Q: Which surface of the target does this nanobody cover? The target is a RusA family crossover junction endodeoxyribonuclease from Burkholderiaceae.

Target sequence: MTARDMFSPSQTGLSQFIVLPLPPSVNTYWRKSPHGMYITQQGKDFRLQVAEIVAERQCLKFGTKRLFMAVRLCMRDKRASDLDNRMKALLDALEHAGVFDNDEQIDELTILRGPIVKGGECYVMISEREQ

Starting nanobody: QVQLVESGGGLVQAGGSLRLSCAASGFTISKRVAGWYRQAPGKEREFVAAISSSGVFSYYADSVKGRFTISRDNAKNTVYLQMNSLKPEDTAVYYCAVGRGGVINPRNEDAYWGQGTQVTVSS

Backbone model:
């Protein structure tokens, strides 16, 4: 009997813990041009890394459910870096990977700074809001 | 060959404490996310706590925050859950999980799962 056999999909309150690479800053994720906004190569690389993790690790996909999300950002060094500048990249990559359909689903978002980690890291907890 | 074995469950009075252990054999947990889930009868398996591979971060369900502490001892290949101020609503089978990578969720077939240990909290 696998762990899957012990869970009914009709139940609520599913939650998921994910370790991801440190998201790039929004200022390095998108690029302006005369023809609109474009994702940078650094942004494409991050998006791919997230998609690979989501697929390889069988991450839960929450569809249109209402969500809580907690994020802890571990910067790679002590240089000044705003926490919120990395959230657009993170949310875009998770949405693109299909973890949720739209970041408007997130009713509560908590962002915390973590200690310095070589190479940087990002810890994400995503939970169904109701029940 | 490859196993996670939970221990430390039992019957305890409300307000009491228990320490659960989850010993891994046949593989190393030091580079893997670990966590605890629990399941009461008639309910789905719910998240309790998770800890990063390095032990730098822990996350807790709101219902247990401030009362439970997840920890790990990579030298002993073991994950722990210290449960304080136990309440009757904490009564459940507690499952240890270790991810093959950086993800744990109740539907992850690639994660390693223990068979569970019963915790019963009487009033």
């Amino acid at each position: 009997m696998t762990a899957r056999d012990m869970f009914s999909p009709s139940q609520t309150g599913l939650s998921q813990f994910i370790v991801l690479p440190l998201p790039p800053s929004v200022n390095t994720y998108w690029r302006k041009s005369p023809h609109g906004m474009y994702i940078t190569q650094q942004g494409k690389d991050f998006r791919l890394q997230v998609a690979e993790i989501v697929a390889e690790r069988q991450c839960l996909k929450f569809g249109t459910k209402r969500l809580f999300m907690a994020v802890r950002l571990c910067m790679r060094d002590k240089r000044a870096s705003d926490l919120d500048n990395r959230m657009k990249a993170l949310l875009d990559a998770l949405e693109h990977a299909g973890v949720f359909d739209n970041d408007e689903q997130i009713d509560e978002l908590t962002i915390l700074r973590g200690p310095i980690v070589k190479g940087g890291e990002c810890y994400v907890m995503i939970s169904e809001r109701e029940q | 060959q490859v196993q996670l074995v939970e221990s430390g469950g039992g019957l305890v009075q409300a307000g009491g404490s228990l320490r659960l252990s989850c010993a891994a054999s046949g593989f190393t947990i030091s580079k893997r996310v670990a966590g605890w889930y629990r399941q009461a009868p008639g309910k789905e398996r719910e998240f309790v706590a998770a800890i990063s591979s390095s032990g730098v971060f822990s996350y807790y369900a709101d219902s247990v925050k401030g009362r439970f502490t997840i920890s790990r001892d990579n030298a002993k290949n073991t994950v722990y859950l210290q449960m304080n101020s136990l309440k009757p609503e904490d009564t459940a089978v507690y499952y240890c999980a270790v991810g093959r990578g950086g993800v744990i969720n109740p539907r992850n077939e690639d994660a390693y799962w223990g068979q569970g240990t019963q915790v019963t909290v009487s009033s």

A: It covers a face built from strands, including target F17, V19, Y123 and M125, along with the target loop from R57 to L60. The binder's CDR2 lies against that face, while CDR3 pairs backbone to backbone with F17 and V19 and reaches the loop. Numbering runs sequentially along each chain, without an antibody scheme. All structures and changes in binding here are computed predictions, unconfirmed by measurement.

Q: What does the binder mutation I104L do?

A: I104, in CDR3, forms a backbone hydrogen bond with target F17. Leucine is predicted to bind better and is carried forward. The bond remains, while binder V103 loses contact with target I18. An unbranched beta carbon may suit the local geometry, but the contacts do not explain the gain.

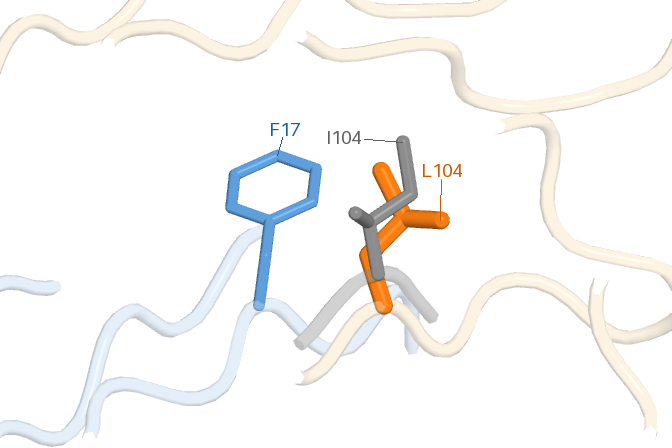
I104L beside target F17, with the old side chain gray, the new one orange and target residues blue. Dashes in these pictures mark polar contacts in a single prediction; only those that persist from model to model count as bonds in the text.

Q: What about R107N/E109Q, further along CDR3?

A: R107 rests against target L14 and L60, and the backbone of E109 hydrogen bonds to target Q58. Predicted affinity is lower than for the best design so far. Q109 keeps the bond, but N107 reaches only L60. The shorter side chain may be responsible, although the two mutations cannot be separated.

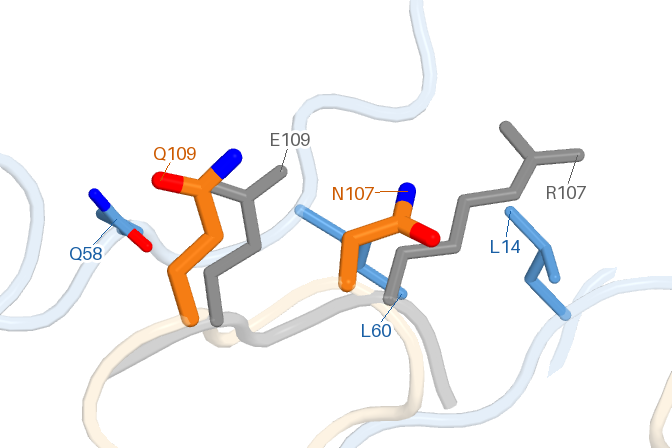
R107N/E109Q with target L14, Q58 and L60.

Q: And R107I alone?

A: This replaces the same arginine beside target L14 and L60, and the modelled interface deteriorates. I107 touches only L60 and the binder shifts. Its R45 meets target F7, and its R100 bonds to the backbone of target E56 while approaching the like-charged R57. Hydrophobicity apparently cannot replace arginine's reach or charge.

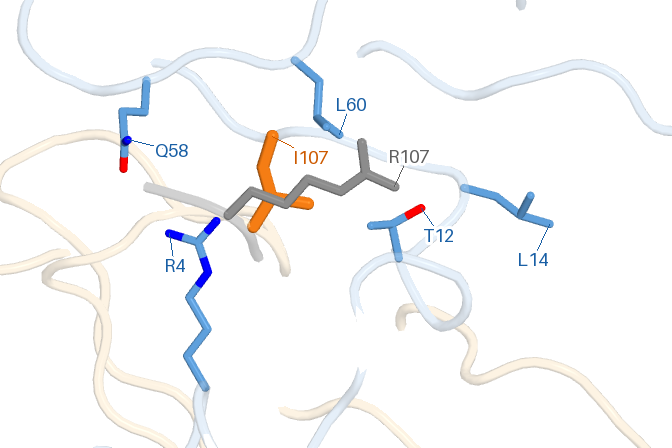
R107I with target residues including L14, Q58 and L60.

Q: How does the candidate G101W/V103L fare?

A: In CDR3, G101 grazes target R57, and V103 nestles against Q16, R57 and C59. The pair is predicted to weaken binding greatly. No reliable placement of the binder emerges, so new contacts cannot be described. Tryptophan may be too bulky for the glycine's position, though it is not tested alone.

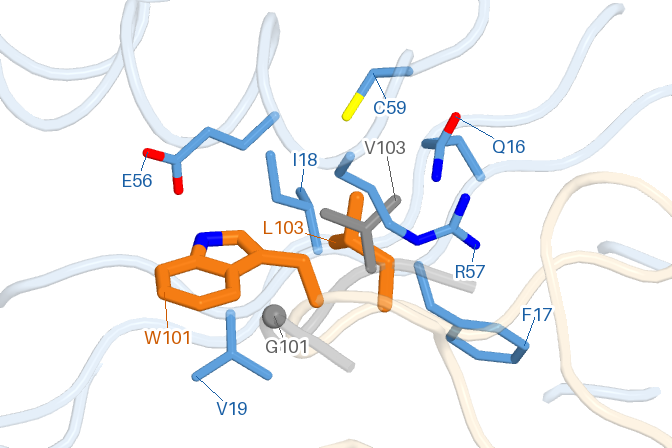
G101W/V103L with target residues including Q16, R57 and C59.

Q: What happens with N105E?

A: N105, in CDR3, hydrogen bonds to target Q16 and the backbone of Q58, and touches L60. The mutation is predicted to be roughly neutral and is not kept. The binder adopts a different pose, however, with E105 against target L83 and in a salt bridge with R113. This gives no evidence that glutamate fits the original site.

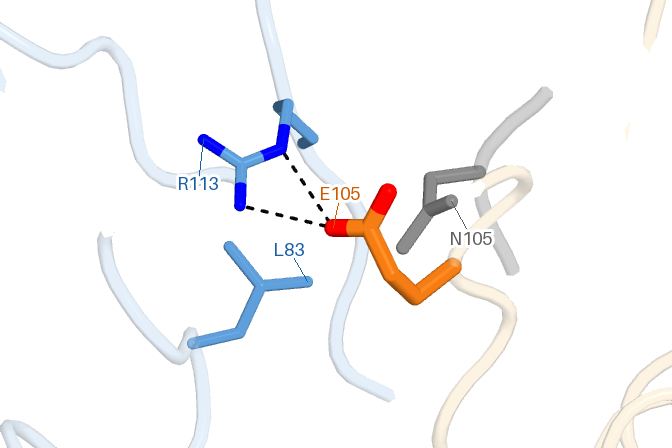
N105E with target L83 and R113, the old binder superimposed on the new pose.

Q: What does V103L/P106Q change?

A: V103 contacts target Q16, R57 and C59, while P106, also in CDR3, brushes L14, S15 and L60. Predicted affinity is about the same, so neither is retained. L103 adds target I18, and Q106 touches L14 and bonds to the backbones of G13 and S15. Binder N105 and N108 lose their bonds to the target loop's backbone, which may cancel those gains.

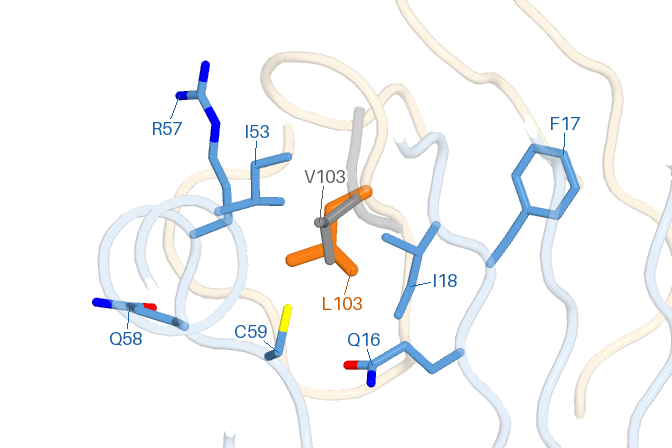
V103L with target residues including Q16, I18, R57 and C59.

Q: How about V56N/V103N?

A: V56, in CDR2, leans on target P115, and V103 sits against Q16, R57 and C59. This candidate is predicted to bind worse. The binder moves, N56 finds no lasting partner, and binder N105 loses its bond to target Q58. N103 bonds to the backbone of R57 but leaves Q16 and C59. That site may prefer a nonpolar side chain, though either mutation could contribute.

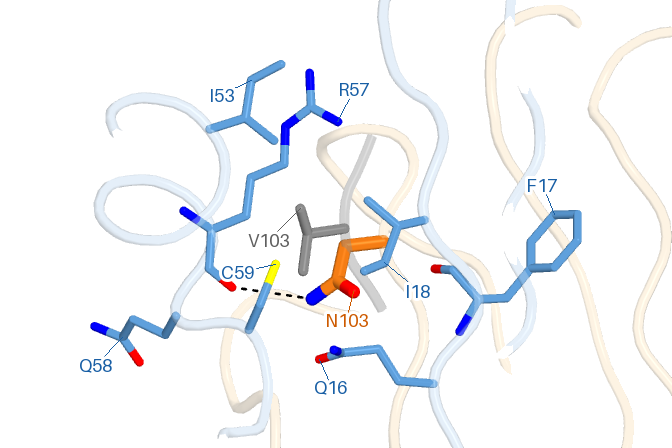
V103N with target residues including Q16, R57 and C59.

Q: And N105D?

A: The asparagine links target Q16 to the backbone of Q58. Aspartate is predicted to be strongly deleterious, leaving the binder's position uncertain. It is similar in shape but charged, and its side chain cannot donate a hydrogen bond. Since glutamate also fails to preserve the original pose, this site probably favors the neutral amide.

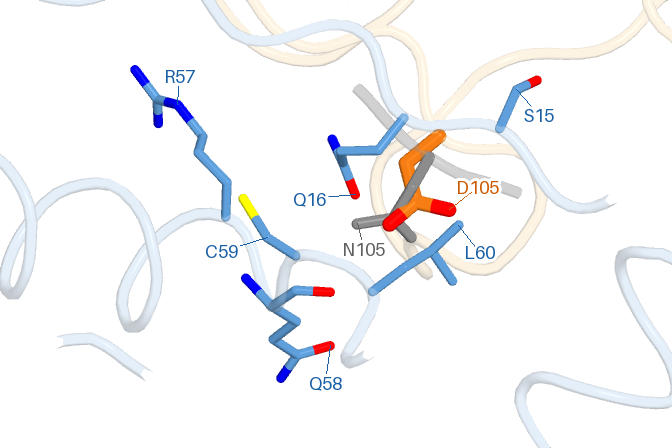
N105D with target residues including Q16, Q58 and L60.

Q: What is the effect of V103I?

A: Valine's neighbors are again target Q16, R57 and C59. The modelled interface neither improves nor deteriorates appreciably, and valine stays. Isoleucine picks up I18 and I53 while giving up R57, which looks like an even trade.

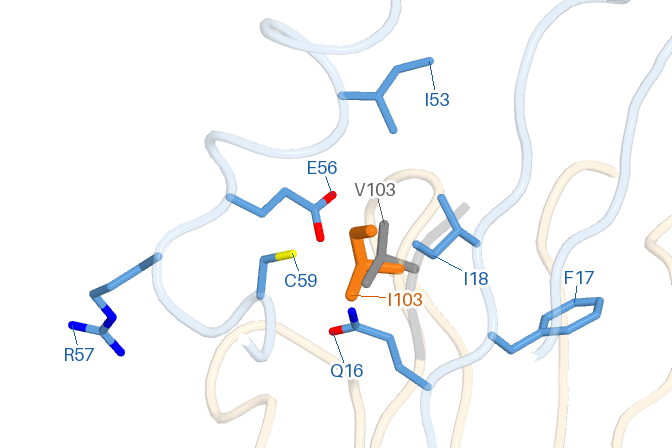
V103I with target residues including Q16, I18, I53 and C59.

Q: What does S52P do in CDR2?

A: S52 lies against target Y123. Proline is predicted to strengthen binding and joins I104L in the best design so far. It still meets Y123. Elsewhere, binder V103 regains target I18, while binder A50 and Y59 lose target F17 and A70, respectively. The ring may sit well against tyrosine, but the contacts offer no clear explanation.

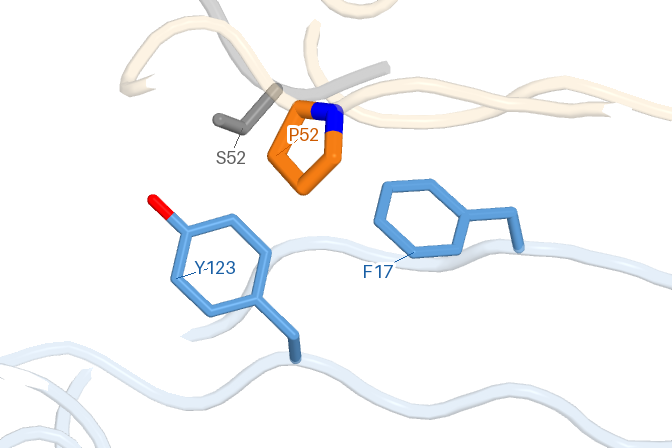
S52P with target F17 and Y123.

Q: How does G101A/G102R compare?

A: G101 lightly touches target R57, and G102 pairs with the backbone of V19. Predicted affinity is lower. A101 has no consistent contact, while R102 keeps the pairing, adds a bond to V19 and lies against V19 and I53. The binder shifts, and despite some new contacts elsewhere, its N108 and E109 lose their bonds to target R57 and Q58, and V103 leaves R57. The glycines may let CDR3 engage strand and loop together.

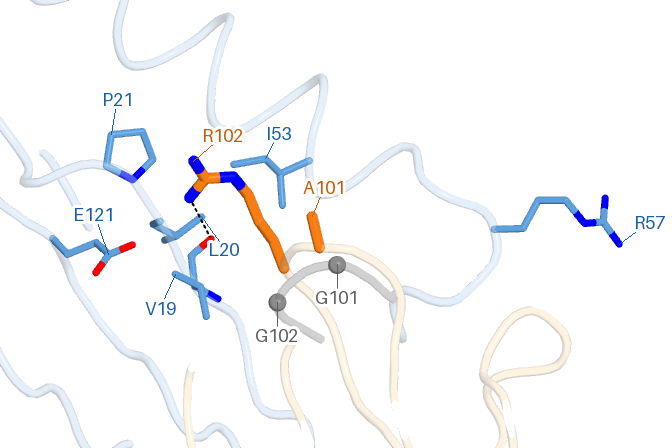
G101A/G102R with target residues including V19, I53 and R57.

Q: What about the reversion L104I?

A: L104 makes the backbone bond with target F17. Restoring isoleucine is predicted to be deleterious. The bond persists, and binder A50, Y59 and P106 gain contacts, but V103 loses target Q16. Leucine is thus favored with either serine or proline at binder position 52, perhaps through its effect on CDR3 shape.

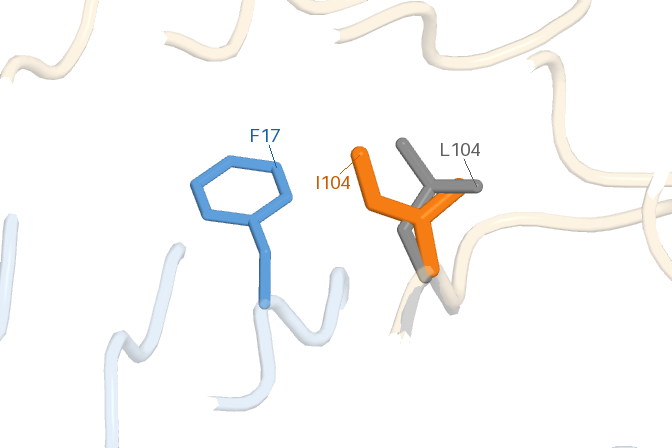
L104I with target F17.

Q: What comes of V56G/G99A?

A: V56 touches target P115, whereas G99, in CDR3, has no regular target partner. The modelled interface improves, and both mutations are carried forward. G56 only skims target D5, and A99 still lacks a partner. Binder V103 loses target I18, but binder S54 and D62 gain hydrogen bonds to target Y123 and S8, and binder Y60 meets target M6. Altered loop flexibility may help the binder settle, though neither mutation can be credited alone.

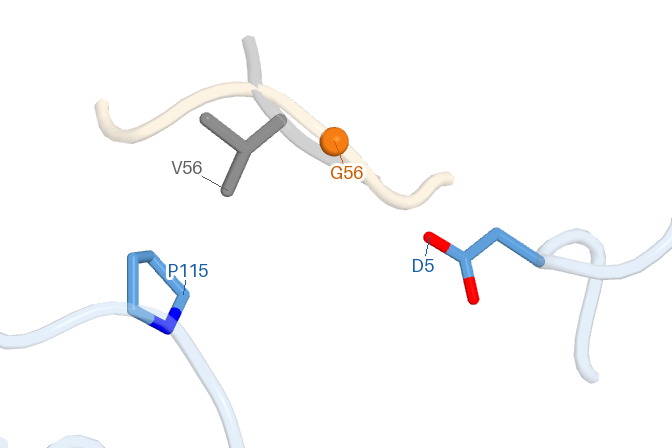
V56G with target D5 and P115.

Q: How does R107I behave in this background?

A: Here R107 contacts just target L60. Isoleucine is again predicted to bind worse. It keeps L60, but binder Y60 and D62 lose their contacts with target M6 and S8. Loss of L14 cannot explain this case, so arginine's length or charge may help position the binder more broadly.

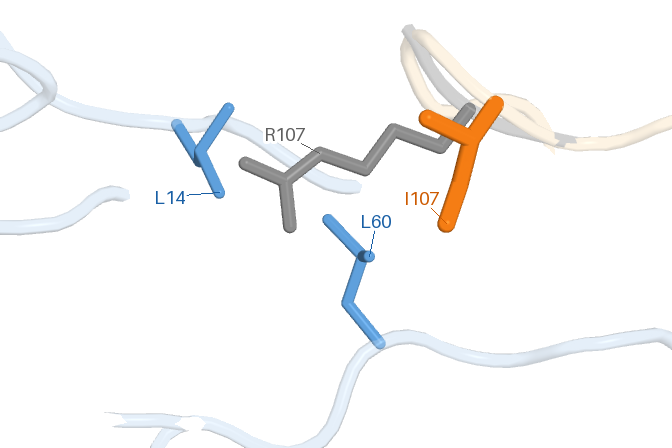
R107I with target L14 and L60.

Q: And P106R?

A: P106 makes only glancing contact with target L14, S15 and L60. Predicted affinity is far lower with arginine, and no dependable pose emerges. Because glutamine is tolerated here alongside V103L in an earlier candidate, arginine's size or charge seems a likelier cause than the loss of proline itself.

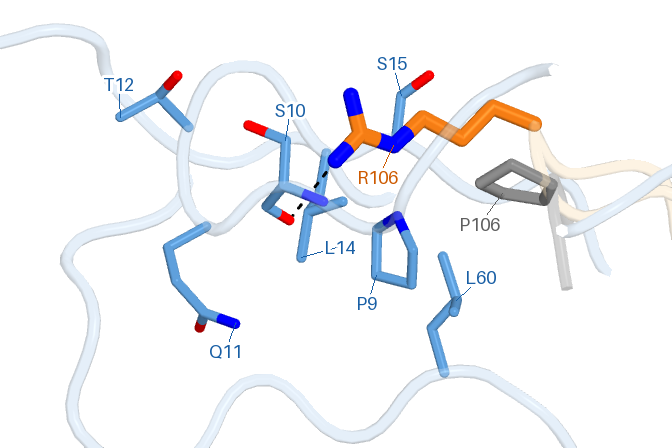
P106R with target residues including L14, S15 and L60.

Q: What follows from D110P?

A: D110, in CDR3, forms a salt bridge with target R57. The modelled interface deteriorates sharply. P110 touches target Q58, but the bridge is gone, as are binder E109's bond to Q58 and binder Y60's contacts with target M6 and S8. Contacts regained by binder A50 and Y59 do not compensate. Both the lost charge and proline's backbone constraint may matter.

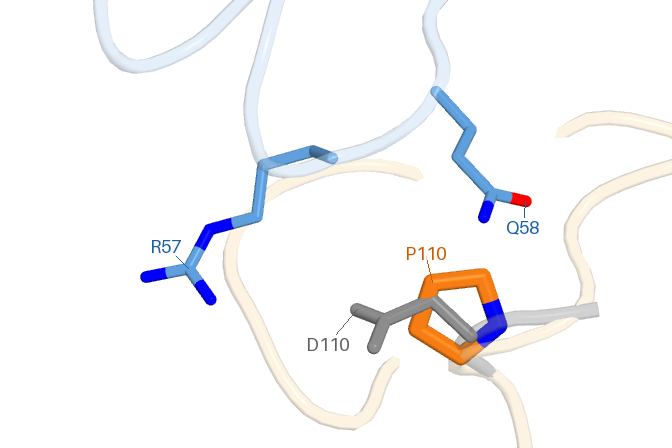
D110P with target R57 and Q58.

Q: What does P52N do?

A: P52 rests against target Y123. Asparagine is predicted to be about neutral, so proline stays. N52 keeps that contact in a shifted pose, while binder S54 loses its bond to Y123 and binder Y60 leaves target M6 and S8. Proline's ring therefore seems dispensable, and the contacts do not explain why these losses cost so little.

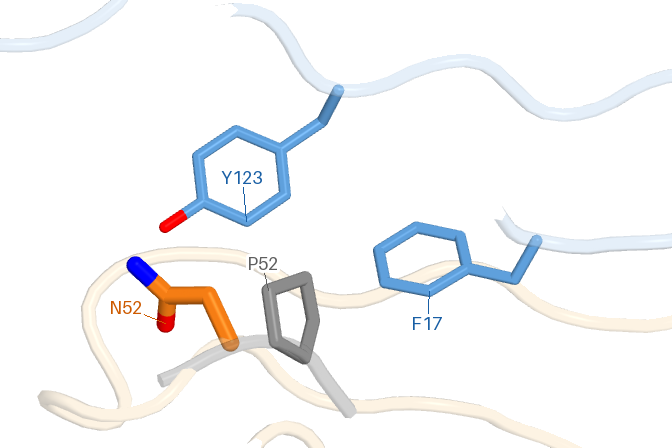
P52N with target F17 and Y123.

Q: Which design is best overall?

A: The one carrying S52P/V56G/G99A/I104L. It is predicted to bind far better than the starting nanobody, with moderate confidence in the modelled interface.

Its sequence: QVQLVESGGGLVQAGGSLRLSCAASGFTISKRVAGWYRQAPGKEREFVAAIPSSGGFSYYADSVKGRFTISRDNAKNTVYLQMNSLKPEDTAVYYCAVARGGVLNPRNEDAYWGQGTQVTVSS

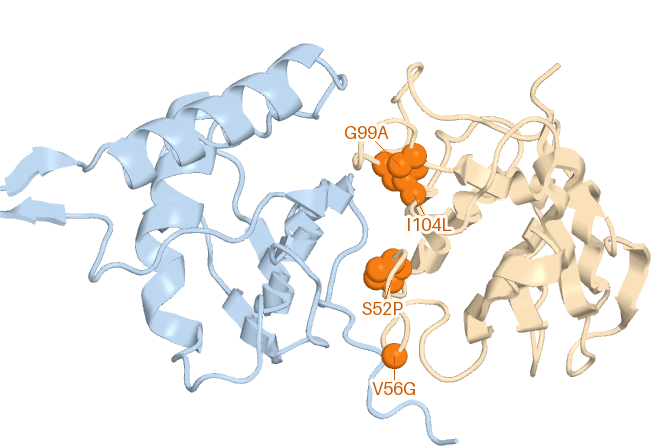
The final complex, with the target pale blue, the binder pale orange and side chains that differ from the start as orange spheres.

Q: What does this target want from a binder?

A: The predictions favor a CDR3 that holds the target's strand and loop together. Binder G102 and L104 pair with the backbones of target V19 and F17, with leucine preferred over isoleucine. Binder position 103 suits an aliphatic side chain such as valine or isoleucine, 105 a neutral amide for target Q16 and Q58, 107 an arginine beside target L60, and 110 an aspartate facing target R57.

On the strand face, binder V33, F47, F57 and Y59 supply nonpolar and aromatic cover for target F17, Y123 and M125, though no candidate varies them. Proline or asparagine suits binder position 52, and G56 with A99 is favored as a pair, accompanied by framework contacts with the target's N-terminal segment.

The predictions disfavor aspartate at binder position 105, arginine at 106, isoleucine at 107 and proline at 110. They also argue against enlarging the glycines at 101 and 102 or making 103 polar, although that evidence comes only from paired mutations.